# Designing a nanobody against a phage tail assembly chaperone-like protein

The target was a phage tail assembly chaperone-like domain-containing protein.

Target sequence: MRPAPAVTLPLPDALHAIVEPFNQGEDERIWRAAELAAVTWLRDRHRDQLEIKVPTALSDNQYNELLVYMQSLRDWPQSPDFPQAEHRPVAPSWIAEQTQ

Starting nanobody, numbered sequentially along the chain: EVQLVESGGGLVQAGGSLRLFCAASGFTSDSAVYAWLRQAPGKRREWVADIGDDSFIFYADSVKDRFTISRDNAKNTVSLQMNSLKPEDTAIYFCARFEAGLVGGVPDPGGKIIYWGQGTQVTVSS

Modelled complex:
């Protein structure tokens, strides 16, 4: 089960009133930033586990896939397919199964 | 309670410099991405820069090489150094923080949380 993100950007009152159709570029940058944040803890956990020499939750292959995915997110705004949401970088399938 | 508070805005002449700060308090995780956005009256909101850590930094083309985003986890601050300011940089600047949501007290990669500051005004006169 996935909680819905509570994304409501408060606009200053002097700037309200533009009821924009979806600004695809801004939506995609928001999505990208949120996705990077959502997976950064996995990289941090892996690094911490290596540092203290305990078994890592991710395999070496999973960690490499994670880093490749994070790089693709970084580069998403420069892709010729940006801002088409159907062409977003695709997360490794195992990410959804991660807990602590 | 969690808070993002921007500061450092003000009036500056074109060609000048200004440093914005985003103070993040009450957050318990360093696994976050921060962004600066800006909005001028009557204009659409613009993405300015974002930072996850030093390896994951992005700048909009309009500010690249003039603005520098940085992050100090020990002080829980994000900064935006703005050099060579132009009148077109006049806007309210907002700090945003992006993080994973929690399910049962643990991070959930499918859940996302966004926090916004109240903004700080930057005015660049010619």
């Amino acid at each position: 089960m996935r909680p819905a993100p509570a994304v409501t950007l408060p606009l200053p009152d002097a700037l309200h009133a533009i009821v924009e159709p979806f600004n695809q570029g801004e939506d995609e940058r928001i999505w990208r930033a949120a996705e990077l944040a959502a997976v950064t803890w996995l990289r941090d956990r892996h690094r911490d586990q290596l540092e203290i020499k305990v078994p890592t939750a991710l395999s070496d292959n999973q960690y490499n896939e994670l880093l490749v995915y994070m790089q693709s997110l970084r580069d998403w705004p420069q892709s010729p397919d940006f801002p088409q949401a159907e062409h977003r970088p695709v997360a490794p399938s195992w990410i959804a199964e991660q807990t602590q | 309670e969690v808070q993002l508070v921007e500061s450092g805005g003000g009036l500056v002449q074109a060609g000048g410099s200004l440093r914005l700060f985003c103070a993040a308090s009450g957050f318990t995780s360093d696994s976050a991405v921060y962004a600066w956005l800006r909005q001028a009256p009557g204009k659409r909101r613009e993405w300015v820069a974002d930072i996850g850590d030093d390896s994951f930094i992005f700048y909009a083309d309009s500010v690249k090489d003039r603005f520098t985003i940085s992050r100090d986890n020990a002080k829980n601050t994000v900064s935006l150094q703005m050099n060579s300011l132009k009148p077109e940089d006049t806007a309210i600047y907002f700090c945003a923080r992006f993080e994973a949501g929690l399910v049962g007290g643990v991070p959930d990669p499918g859940g996302k949380i966004i926090y916004w500051g109240q903004g700080t005004q930057v005015t660049v006169s010619s």

Every structure here, and every gain, loss or tie in binding, was computed rather than measured.

## A100L

The A100L variant was predicted to be a worse binder than the starting design, which remained the incumbent. Both alanine and leucine at this CDR3 position rested against target A38, but with leucine the nanobody shifted and lost contacts elsewhere with target E26, A33 and W41. The larger side chain probably did not fit the original arrangement.

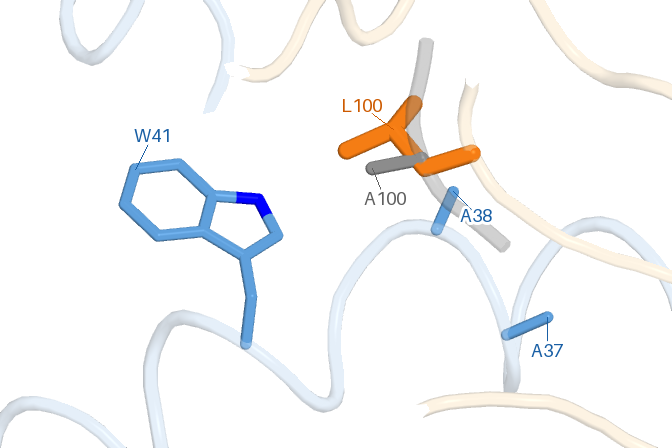
A100L, with the old side chain in gray, the new one in orange and target A37, A38 and W41 in blue. Dashes in these pictures mark polar contacts in a single prediction; only those that persist from model to model count as bonds in the text.

## V33T and D108V

Applied to the incumbent, V33T and D108V strongly disfavored predicted binding, leaving no reliable model of the complex. In CDR1, V33 had sat against target A33, L36 and A37, while D108 in CDR3 had no lasting contact. A polar threonine may have suited that nonpolar patch poorly, though either substitution could have been responsible.

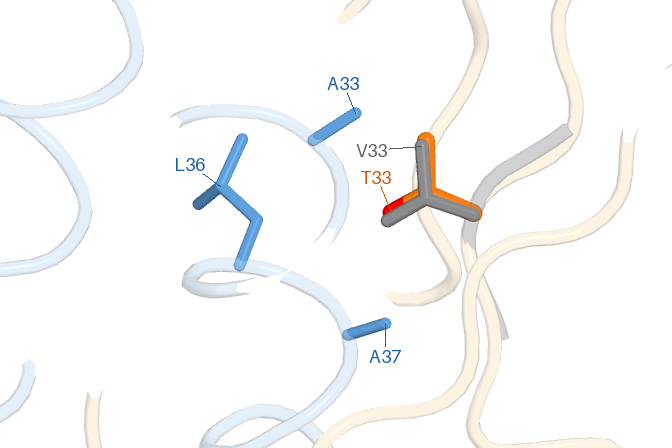
V33T, overlaid on the earlier pose beside target A33, L36 and A37.

## D50S and A100G

For the binder carrying D50S and A100G, modelled association was heavily disfavored relative to the incumbent, and its placement was uncertain. Serine removed the CDR2 charge that had paired with target R32, and glycine removed the methyl group that had met target A38. Either loss could have mattered.

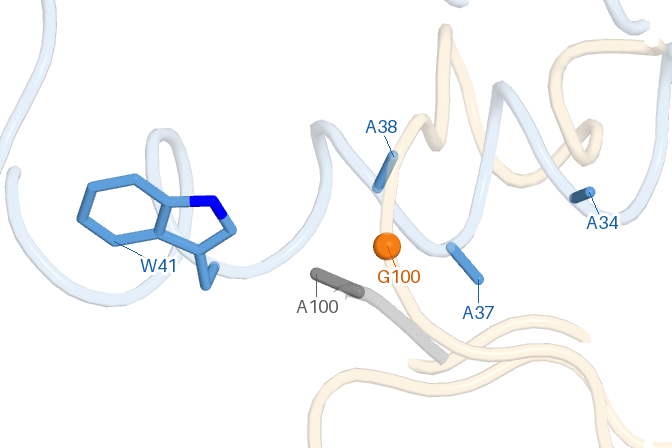
A100G, superimposed on the earlier pose near target A34, A37, A38 and W41.

## D50A and F58I

Together, D50A and F58I seemed to diminish predicted affinity sharply, and no convincing complex emerged. Alanine could not keep the salt bridge to target R32. Isoleucine replaced a CDR2 ring that had lain against target R29, R32 and P77, so both of these partners of R32 changed at once.

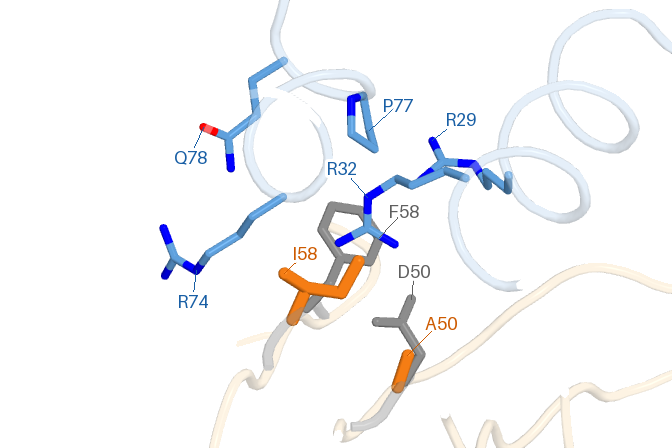
D50A and F58I, placed on the earlier pose with target R29, R32 and P77.

## S55D and F98S

Once S55D and F98S were in the sequence, computed affinity was far lower, with no dependable binding position. In CDR2, S55 had only grazed target R74, whereas F98 in CDR3 had covered target I30, A33 and A34. Losing that hydrophobic cover was a plausible cause, but it was not tested alone.

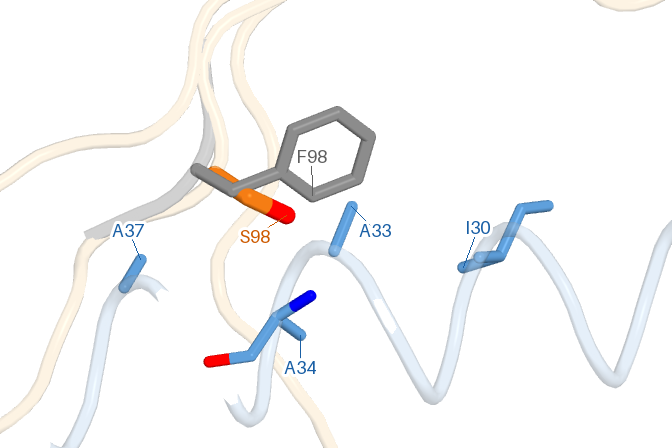
F98S, overlaid on the earlier pose against target I30, A33, A34 and A37.

## P109M and G110W

The variant with P109M and G110W was predicted to bind much worse than the incumbent and could not be placed reliably. Binder P109 had touched target W41 and I95, while G110 had no regular partner. Replacing a rigid proline and a flexible glycine with bulkier residues may have reshaped CDR3.

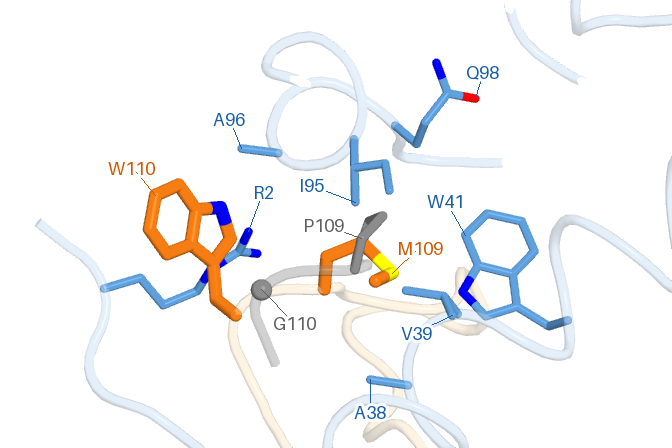
P109M and G110W near target A38, W41 and I95.

## G52L

Introducing G52L favored predicted binding, and this design became the incumbent. Glycine at this CDR2 position had made no consistent contact, whereas leucine reached target L36 and T40. The added nonpolar packing apparently outweighed the contacts with target E26, A34 and W41 that other residues lost as the nanobody shifted.

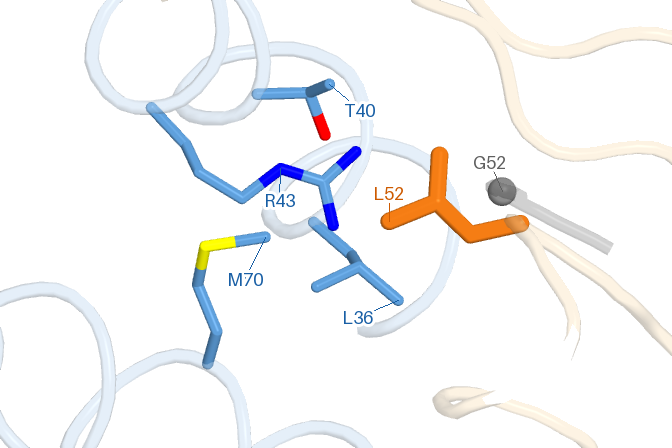
G52L among target L36, T40, R43 and M70.

## L52R

With L52R, computed association was strongly disfavored relative to the new incumbent, and no trustworthy arrangement was found. Arginine put a long, charged side chain where leucine had met target L36 and T40. Crowding, or repulsion from nearby target R43, could explain the drop. Leucine stayed.

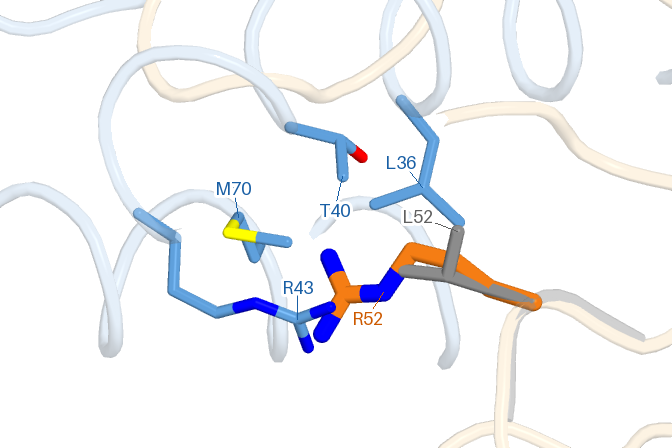
L52R, superimposed on the earlier pose among target L36, T40, R43 and M70.

## K112R and I113Q

The CDR3 substitutions K112R and I113Q seemed to leave predicted affinity about the same and were not kept. In the incumbent, K112 leaned on target A34. Arginine preserved that contact and added a salt bridge to target E35, while neither residue at binder position 113 engaged the target steadily. The extra charge pair brought no evident benefit.

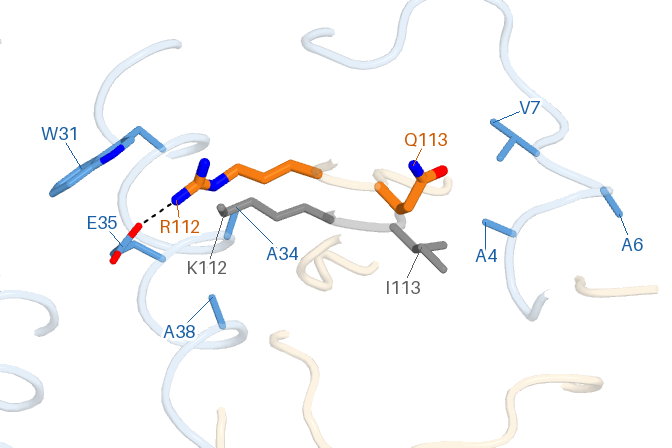
K112R and I113Q with target W31, A34, E35 and A38.

## S55G and F56Y

With S55G and F56Y in CDR2, expected affinity was much lower. Binder position 55 lost its backbone hydrogen bond to target R74. The new tyrosine still lay against R74 and hydrogen-bonded to target D75, but gave up phenylalanine's contact with target M70.

The nanobody also moved, gaining contacts with target F22, E26 and R74 while binder V33 left target L36 and binder L52 left target T40. Glycine may have loosened the loop, although the two substitutions could not be separated here.

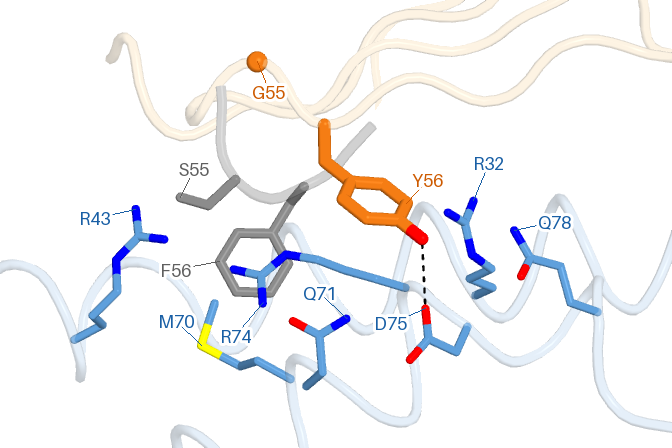
S55G and F56Y beside target M70, R74 and D75.

## I57E and F58Y

The design with I57E and F58Y was predicted to be about as good a binder as the incumbent, which stayed in place. Binder position 57 only brushed target R74 before and after. Tyrosine kept the ring's contacts with target R29 and P77 and added a hydrogen bond to R29, while a shift brought binder K112 against target I30. These additions yielded no clear gain.

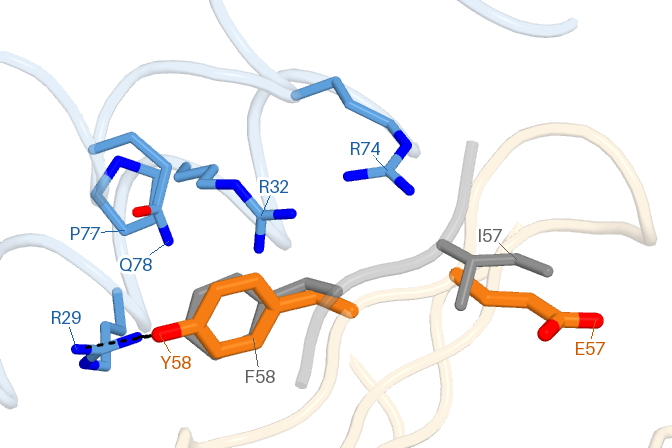
I57E and F58Y near target R29, R74 and P77.

## V33W

On its own, V33W strongly disfavored modelled binding, leaving the nanobody without a well-defined position. Valine had fitted against target A33, L36 and A37 on the face of a helix. Tryptophan is also hydrophobic, but was probably too large for that space.

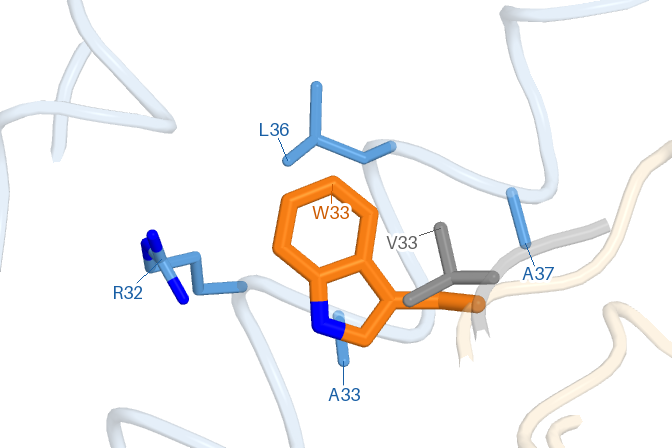
V33W with target R32, A33, L36 and A37.

## S31R and Y115V

For the binder carrying S31R and Y115V, predicted association was favored over the incumbent, and both were carried forward alongside G52L. In CDR1, serine had touched target T40 and hydrogen-bonded to target D44. Arginine kept T40, reached target W41 and formed a salt bridge with D44, a good match for its long stem and positive tip.

In CDR3, valine dropped tyrosine's faint contacts with target V7 and T8. As the nanobody shifted, its K112 gained target I30, its V33 lost target A37, and its L52 lost target L36 and T40. Arginine offered the more obvious explanation, but neither substitution was tried alone.

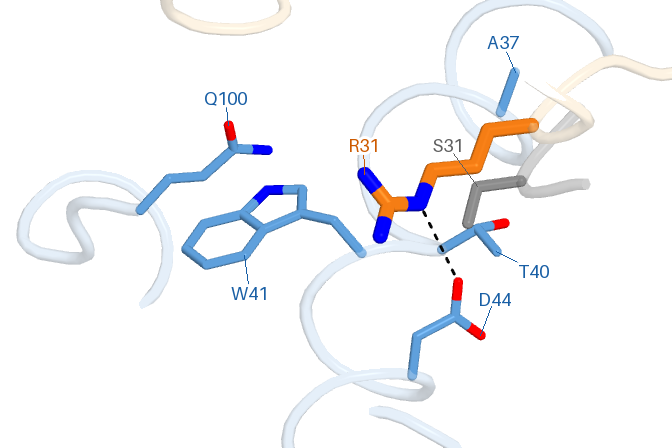
S31R beside target T40, W41 and D44.

## I113Y

After I113Y was introduced, computed affinity was essentially unchanged, so the incumbent stood. Tyrosine reached target P5, where isoleucine had lacked a stable partner, but the nanobody moved and its K112 lost target I30. The two effects may have cancelled.

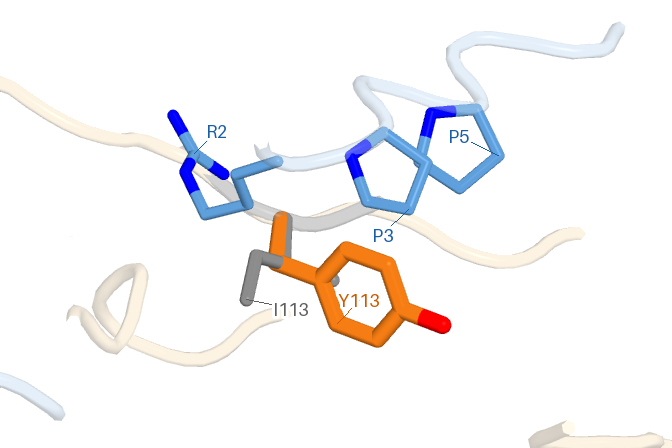
I113Y near target R2, P3 and P5, with the old binder overlaid on the new pose.

## D50R and S55Y

The variant with D50R and S55Y was predicted to be a far worse binder, with no credible placement. Arginine reversed the charge that had paired with target R32, probably turning attraction into repulsion. Tyrosine added bulk where the binder's backbone had bonded to target R74, which may also have hurt.

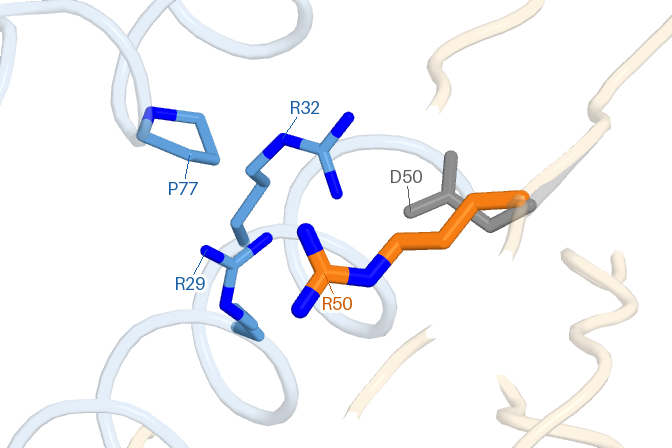
D50R, placed on the earlier pose with target R29, R32 and P77.

## F56Y and F58N

Applied together, F56Y and F58N favored predicted binding and produced a new incumbent. Tyrosine retained phenylalanine's contacts with target M70, Q71 and R74. Asparagine let go of target R29 but stayed against R32 and P77, and hydrogen-bonded to target Q78 and the backbone of R74. Binder Y59 gained a backbone hydrogen bond to Q78, while binder I114 lost target I30.

The new polar network plausibly repaid the loss of a ring. F56Y had fared badly alongside S55G, so that earlier drop may have reflected its partner or the surrounding sequence.

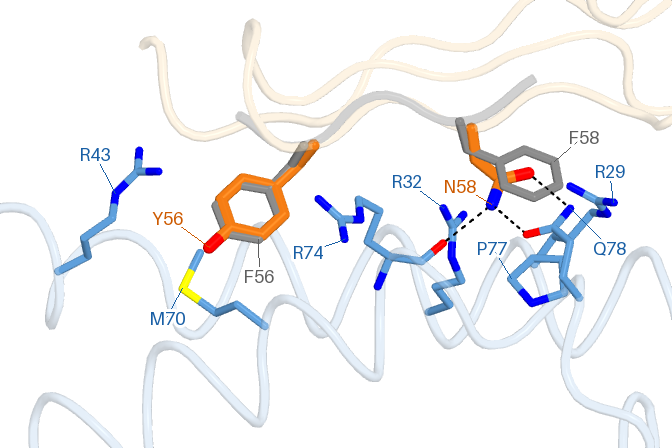
F56Y and F58N among target R32, M70, R74, P77 and Q78.

## The final design

The best design combined S31R, G52L, F56Y, F58N and Y115V. It was predicted to bind far better than the starting nanobody, with a confidently modelled interface.

Final sequence: EVQLVESGGGLVQAGGSLRLFCAASGFTSDRAVYAWLRQAPGKRREWVADILDDSYINYADSVKDRFTISRDNAKNTVSLQMNSLKPEDTAIYFCARFEAGLVGGVPDPGGKIIVWGQGTQVTVSS

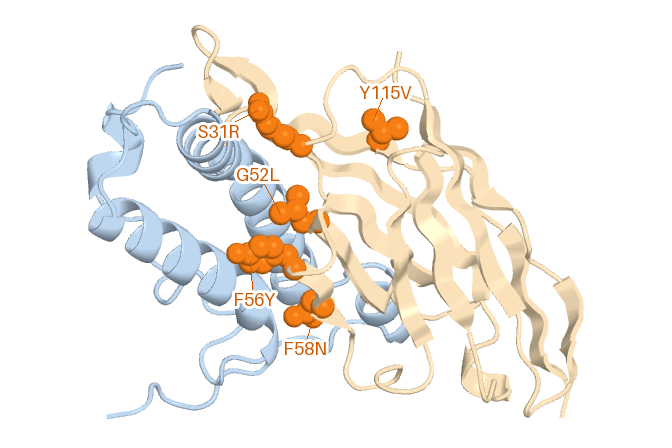
The whole final complex, with the target in pale blue, the binder in pale orange and the substituted side chains as orange spheres.

## What this target wants from a binder

The predictions favored complementary charges: binder D50 and D53 opposite target R32 and R43, and binder R31 and framework R45 opposite target D44 and E26. Nonpolar packing came from a compact V33 and aromatic W47 and F98 around target I30 and A33, and from binder A100, V106, P107 and P109 around target A38 and W41.

In CDR2, they favored leucine over glycine or arginine at 52, although its initial contacts did not persist. The best combination had serine at 55, an aromatic ring at 56 against target M70 and R74, and a hydrogen-bonding asparagine at 58 near target Q78.

The predictions argued against extra bulk at binder positions 33 and 100 and against arginine at 52. Designs that replaced D50, S55, F98 or the P109 and G110 pair also fared badly, though always with two substitutions at once, so those residues are best kept until tested singly.